Antibody Fv design review: DUF4143 domain-containing protein

Target, a DUF4143 domain-containing protein from Actinomycetes (possibly a single domain of it): MLESFVVQEAIRQTTWMDDPVSAGYWRTRDDIEVDLVLERHDGAVVAIEVKAGDHVKRTQLSPLVALRDRLGSSFVAGITFYTGATGYEVDDRIHVLPIERLWT

Starting Fv: VH: QVQLQESGPGLVKPSETLSLTCTVSGGSISSRYYTWGWIRQPPGKGLEWIGSIYHIGITNYNPSLKSRVTISVDTSKNQFSLKMNSMTAADTAVYYCARIEPEDGEEPNGLWRIVFGYWGQGTLVTVSS VL: QSALTQPPSVSGAPGQRVAISCTGSSANIGAGLDVHWYQQLPRTAPKLLIYGSDKRASGVPDRFSGSQSGTSASLVITGLQPEDEADYFCQSADRSIFSVVFGTGTKVTVL

A model of the two together, with the target as the first chain:
Amino acid sequence: MLESFVVQEAIRQTTWMDDPVSAGYWRTRDDIEVDLVLERHDGAVVAIEVKAGDHVKRTQLSPLVALRDRLGSSFVAGITFYTGATGYEVDDRIHVLPIERLWT
Amino acid sequence: QVQLQESGPGLVKPSETLSLTCTVSGGSISSRYYTWGWIRQPPGKGLEWIGSIYHIGITNYNPSLKSRVTISVDTSKNQFSLKMNSMTAADTAVYYCARIEPEDGEEPNGLWRIVFGYWGQGTLVTVSS
Amino acid sequence: QSALTQPPSVSGAPGQRVAISCTGSSANIGAGLDVHWYQQLPRTAPKLLIYGSDKRASGVPDRFSGSQSGTSASLVITGLQPEDEADYFCQSADRSIFSVVFGTGTKVTVL
């Protein structure tokens, strides 16, 4: 439910942009998954995860780290949206943000 | 053995909204492995992709149709739907729903690896006064 | 309009070889995107025939094969049979317009 809300809102936000995006997801054979992957025509990727809590453990960010490491320079940012109030960068190009930041 | 069945009106007036539903049986619309699509074919002509949806709300639309198309899911009924506004005679076609086959997981999916593995039988929609 | 061009028709006698071309651009097939093929028998829905450019879908006979090179793809039918008389469509994606794209379609006639 929270995932669907955030995913749909993130996709709505892309409709205001001049550049089109491909919207997808990532699921590996080892059950690593990323909820939403947005890709521009030049291959630039933003990856989005959603957590229903106000704390995010570092281990919960491992799917975004795995995708970053696989995509290299094409990976622009990984974002976990959560119900907490503080935004912060946890690792190179890996962020945790409050859900309300979708509108700011 | 997944089966897909389109349903909806066969006749739509110009400027009105088309509303079609695809009922999925023998499988789940909320499967983690499948995406769901709409394709149309004007009589005697080729195929045109309309759009796709993954059950948590990830959508992609044909840019030429995007301004008037909405695809949605109803997981409680195991269905996904197509709305297309402002219908004209050029929109007369057979409309198909389809299941999009899964990726192997090495790369993120999206628009670039869409394969339509199973199709509904299609439903003819005529736009006429 | 379709971004992928196919010949409108090809024909052959039973047992012969026919080839159907699917011509794209650097934005689709030439970008290394896979090509898929569908068979559409008269008054029926399309059916997946070849995926990933060269892999046969379940139940598809060995006489169907696909290939891709440069900006083009090809579907080859060897040992042509009367039941192969159908319309054939290629399909890929296009990175420049952000869309799934289909070929213009080819009618195969068995003489």

Antibody residues are marked HC (heavy chain) or LC (light chain) and numbered sequentially along each chain. Unmarked residues belong to the target.

The site centers on the largely strand-forming stretch from S22 to R27, contacted by all three HC CDRs. CDR-H2 also covers the helical residues V7 and I11, CDR-H3 reaches L67 and R70, and CDR-L3 lies against P20, E39 and H41. All structures here are computed, and each change in binding is a prediction model's assessment of the interface, not a measurement. The baseline is the best design so far, initially the starting Fv.

1. HC I56R+N109L ranks lower than the baseline. In CDR-H2, HC R56 trades nonpolar contact with V7 for salt bridges to E33 and D35. In CDR-H3, HC L109 keeps the backbone pairing with Y25 but loses the side-chain hydrogen bond. These losses may outweigh the new charge pairs.

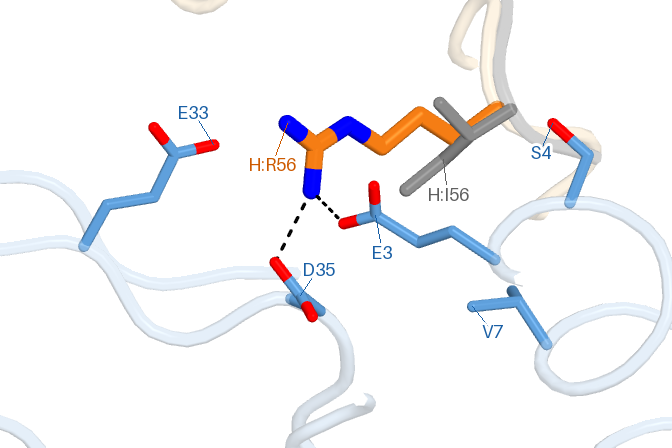
HC I56R near E3, V7, E33 and D35, with the old side chain gray, the new one orange and target residues blue. Dashes in these pictures mark polar contacts in a single prediction; a bond that most other predictions lack is treated as absent in the text.

2. HC Y54H+E107K+L111D is expected to reduce affinity sharply. In the baseline, HC Y54 rests against Y25, HC L111 against S22, and HC E107 pairs with R70. The mutant cannot be placed reliably, so repulsion between the new lysine and R70 is only a possible cause.

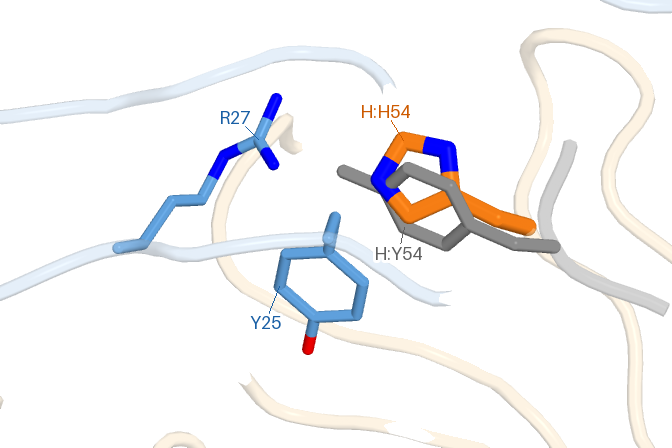
HC Y54H beside Y25 and R27.

3. HC I56L+G105I underperforms badly in silico. HC I56 normally touches V7, while the backbone of HC G105 in CDR-H3 hydrogen-bonds to W26. A branched side chain could disturb that loop, but there is no dependable model of the complex to show it.

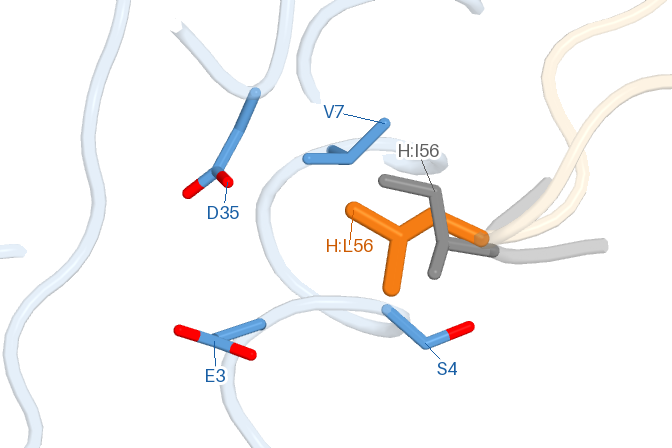
HC I56L with E3, S4, V7 and D35.

4. For HC P108L+N109D+L111Y, predicted affinity is much lower. This mutant alters the CDR-H3 proline nestled among W26, V37 and L67, along with the residues holding Y25 and S22. Its binding geometry is unresolved, and no single mutation can be blamed.

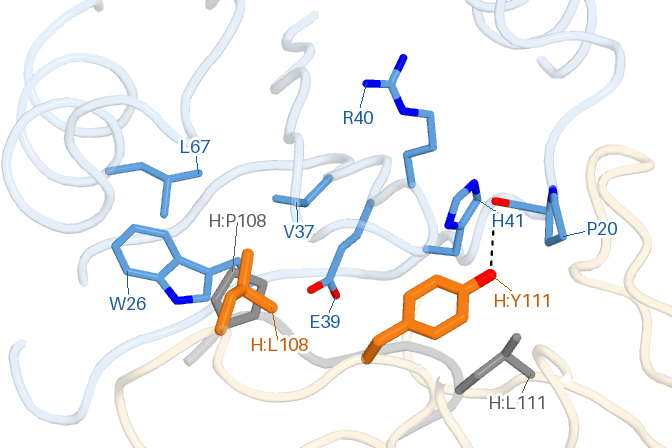
HC P108L+L111Y with P20, W26, V37, E39 and L67.

5. HC R32T+Y54W+L111Y ranks far lower. Threonine lacks the charge that links HC R32 in CDR-H1 to D31 and E33, and the other mutations add bulk where the baseline meets Y25 and S22. Either effect could matter, but the mutant's placement is too uncertain to tell.

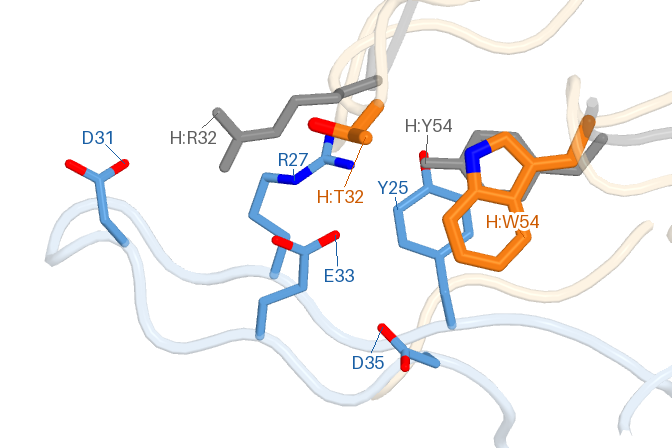
HC R32T+Y54W near Y25, R27, D31 and E33.

6. HC R32G+L111S is expected to reduce affinity. HC G32 gives up the salt bridges to D31 and E33 and only grazes R27. Hydrogen bonds form from HC S111 to S22 and HC Y54 to E33, while those from HC E106 to R70 and HC W112 to E39 disappear. The lost charge pairing is a plausible cost.

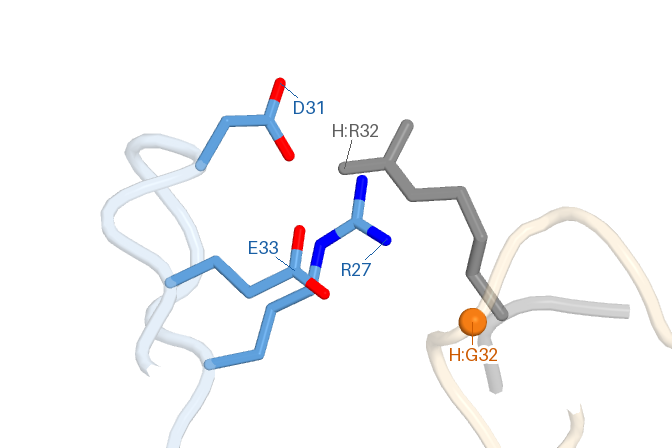
HC R32G with R27, D31 and E33.

7. HC Y33N+I56R+W112Y ranks higher and becomes the baseline. HC N33 hydrogen-bonds to R27, where tyrosine simply leaned on it. HC R56 leaves V7 for salt bridges with E3 and D35. HC Y112 lies against S22 and E39 without tryptophan's hydrogen bond, and E39 gains a salt bridge from HC R113. Elsewhere, LC R95 bonds to the H41 backbone, HC P108 shifts from L67 to L71, and HC R32 loses its bonds to R27 and D31. Better polar matching may explain the gain, though HC I56R also appears in the lower-ranked first mutant and cannot take the credit alone.

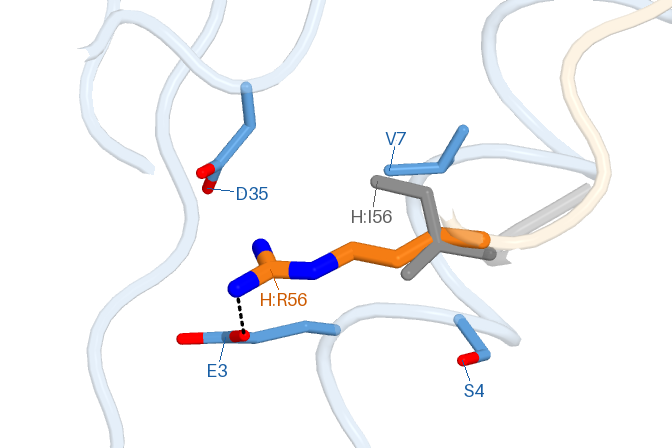
HC I56R among E3, S4, V7 and D35.

8. With HC R32K+D104S, predicted affinity is far lower. HC K32 still pairs with E33, but HC S104 in CDR-H3 touches R29 without aspartate's salt bridge. HC N109 also loses its backbone pairing and packing with Y25, and HC P108 leaves V37. New hydrogen bonds to Q8, Y25, R27 and E33 apparently cannot offset this loosening of CDR-H3.

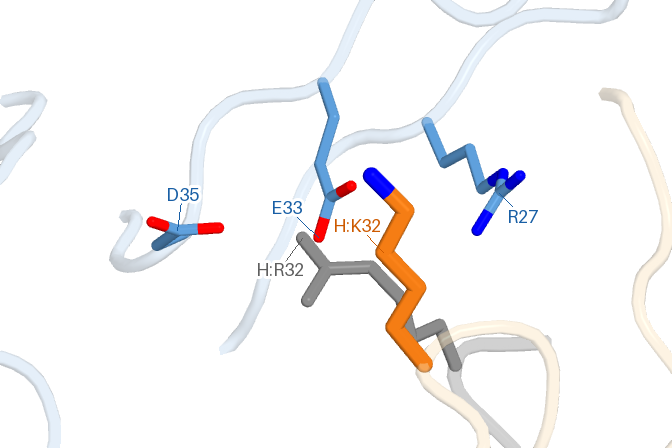
HC R32K near R27, E33 and D35.

9. HC Y54W + LC R95K strongly underperforms in silico. In the baseline, HC Y54 contacts Y25, while LC R95 in CDR-L3 engages both E39 and the H41 backbone. Tryptophan may crowd the site, or lysine may fail to reproduce arginine's bonding, but the mutant yields no trustworthy arrangement to inspect.

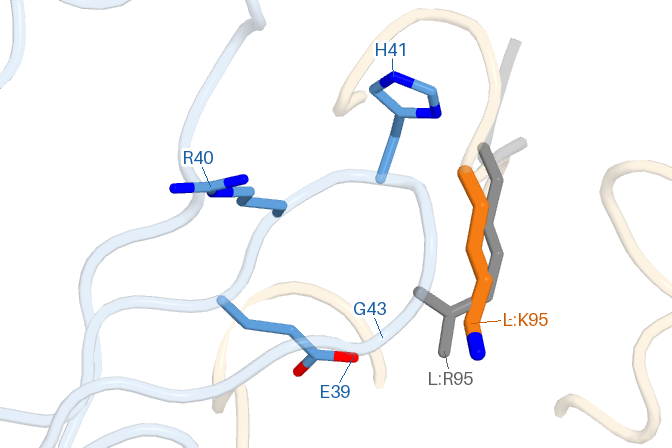
LC R95K, overlaid on the earlier design's pose, with E39, R40, H41 and G43.

10. HC Y54F+I58D+N109S ranks about level with the baseline and is not carried forward. HC F54 moves from Y25 to A23 and G24, and HC D58 only skims the nonpolar patch that isoleucine covers around V7 and L36. HC S109 preserves both backbone and side-chain hydrogen bonding to Y25, and HC R32 regains its backbone bond to R27. Gains and losses may cancel.

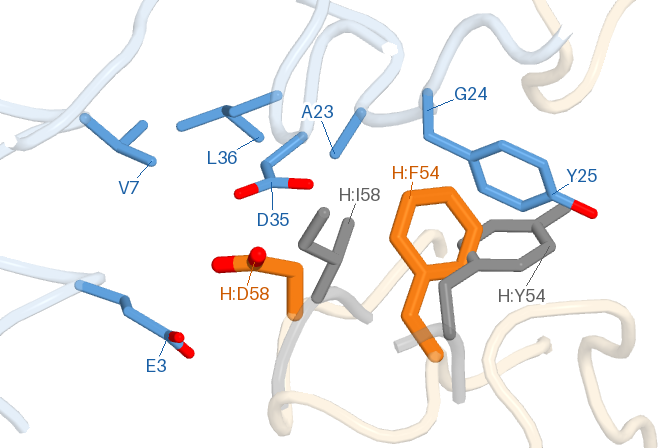
HC Y54F+I58D with V7, A23, G24, Y25 and L36.

11. HC T35W+G105I + LC F98I ranks lower. HC W35 in CDR-H1 spreads over A23, G24 and Y25, where threonine only brushed Y25. HC I105 exchanges the backbone bond to W26 for contact with R29, and LC I98 keeps P20 while trading V21 and S22 for H41. HC E106 switches its salt bridge from R70 to R29, and HC P108 loses L71. These mixed changes do not clearly explain the drop.

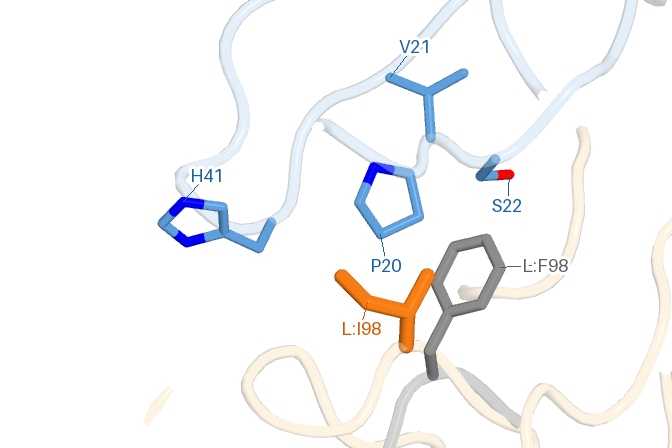
LC F98I with P20, V21, S22 and H41.

12. HC G105P + LC F98I is expected to enhance affinity, and both mutations enter the baseline. As in the previous mutant, HC position 105 gives up W26 for R29, LC I98 meets P20 and H41, and HC E106 moves its salt bridge to R29. This time HC P108 keeps L71, HC E106 also contacts T28, and the HC Y34 backbone bonds to Y25. Proline may steady a favorable loop shape, although keeping the small HC T35 could also explain the contrast with mutant 11.

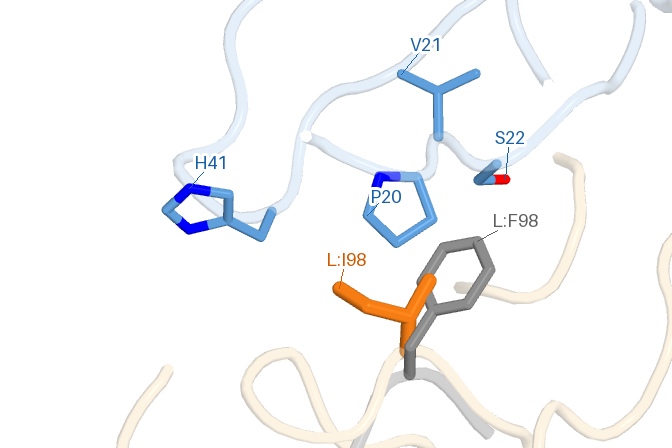
LC F98I beside P20, V21, S22 and H41.

13. Predicted affinity is lower for HC G57D+Y112L + LC I98V. HC D57 in CDR-H2 engages S4, V7 and Q8, whereas glycine hardly reached the target. LC V98 adds V21 and S22, while HC L112 loses S22. The salt bridge from HC R56 to E3 breaks, and HC Y34 and HC T35 release Y25. The new aspartate may disturb the neighboring arginine's pairing with an acidic surface.

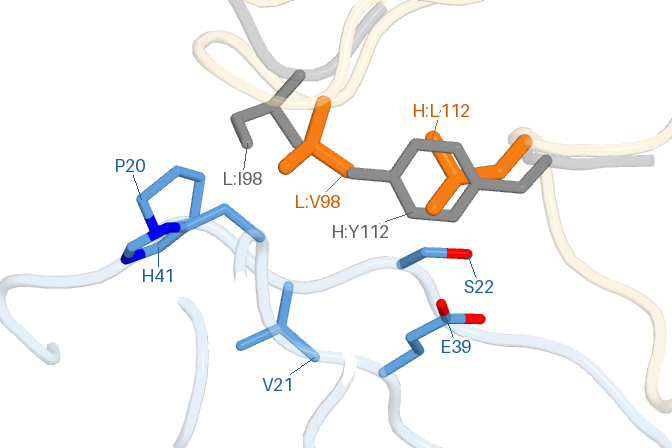
HC Y112L + LC I98V near P20, V21, S22, E39 and H41.

14. HC I58Y+D104N+P105I underperforms in silico. HC Y58 gains hydrogen bonds to the G24 and D35 backbones but loses I11, and HC I105 touches T28 as well as R29. Neutral HC N104 makes no lasting contact where aspartate paired with R29, and HC R56 lets go of E33. The missing salt bridges or the loss of proline's rigidity could be responsible.

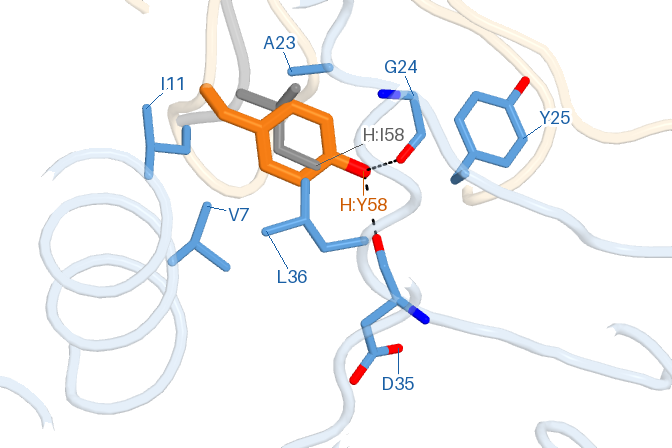
HC I58Y among V7, I11, G24, D35 and L36.

15. HC R56I+P105G, which restores two starting residues, ranks lower. HC I56 touches E3 and D35 and bonds to S4 through its backbone, but cannot form arginine's salt bridges. HC G105 recovers W26 and HC E106 pairs with R70 again, while HC D104 loses its bridge to R29, and HC Y34 and HC T35 lose Y25. This supports the arginine and proline as a pair without separating their effects.

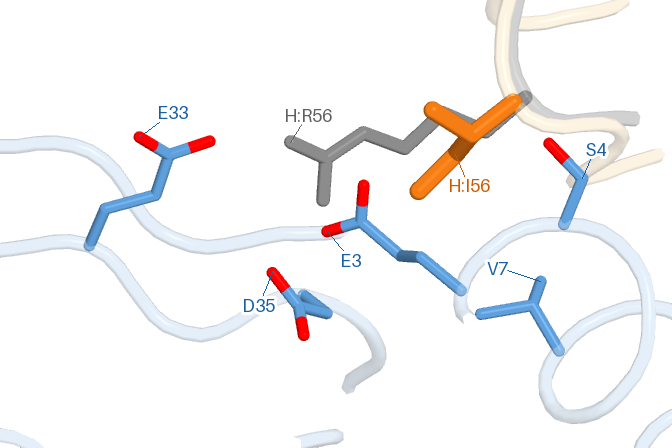
HC R56I with E3, S4, V7, E33 and D35.

The best design is mutant 12, which carries HC Y33N+I56R+G105P+W112Y and LC F98I. It ranks far higher than the starting Fv, and its interface is predicted with moderate confidence.

Final Fv: VH: QVQLQESGPGLVKPSETLSLTCTVSGGSISSRNYTWGWIRQPPGKGLEWIGSIYHRGITNYNPSLKSRVTISVDTSKNQFSLKMNSMTAADTAVYYCARIEPEDPEEPNGLYRIVFGYWGQGTLVTVSS VL: QSALTQPPSVSGAPGQRVAISCTGSSANIGAGLDVHWYQQLPRTAPKLLIYGSDKRASGVPDRFSGSQSGTSASLVITGLQPEDEADYFCQSADRSIISVVFGTGTKVTVL

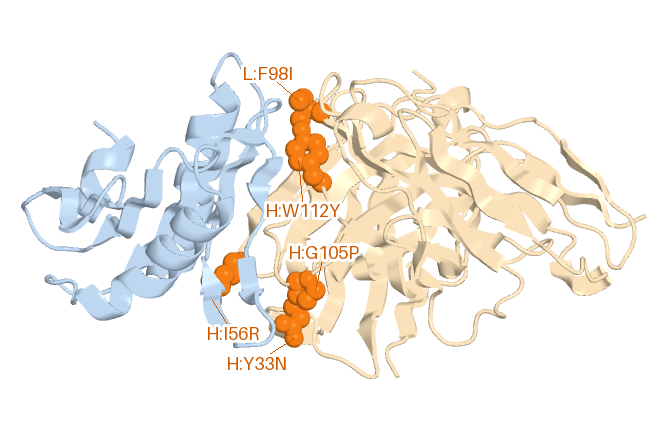
The whole final complex, with the target pale blue, the antibody pale orange and side chains that differ from the start as orange spheres.

The predictions favor a binder that hydrogen-bonds around Y25 and matches the surrounding charges. Because every mutant combines mutations, individual preferences remain inferences. At the center, they point to small polar side chains at HC 33 and HC 109, facing R27 and Y25. Around these, arginine at HC 32 and HC 56 suits the acidic group of E3, E33 and D35, while HC R113 and LC R95 pair with E39. Acidic residues at HC 104, HC 106 and HC 107 complement R29 and R70.

For packing, the favored design places HC P105 against R29, HC P108 among W26, V37, L67 and L71, HC L111 and HC Y112 against S22, and LC I98 by P20 and H41. HC I58 covers the patch around V7 and L36, although aspartate there is tolerated in one combination.

The predictions disfavor combinations that remove or reverse the paired charges, swap HC R32 or LC R95 for lysine, or place tryptophan at HC 35 or HC 54 or isoleucine at HC 105. Added contact elsewhere is not expected to help when the hold on Y25 loosens.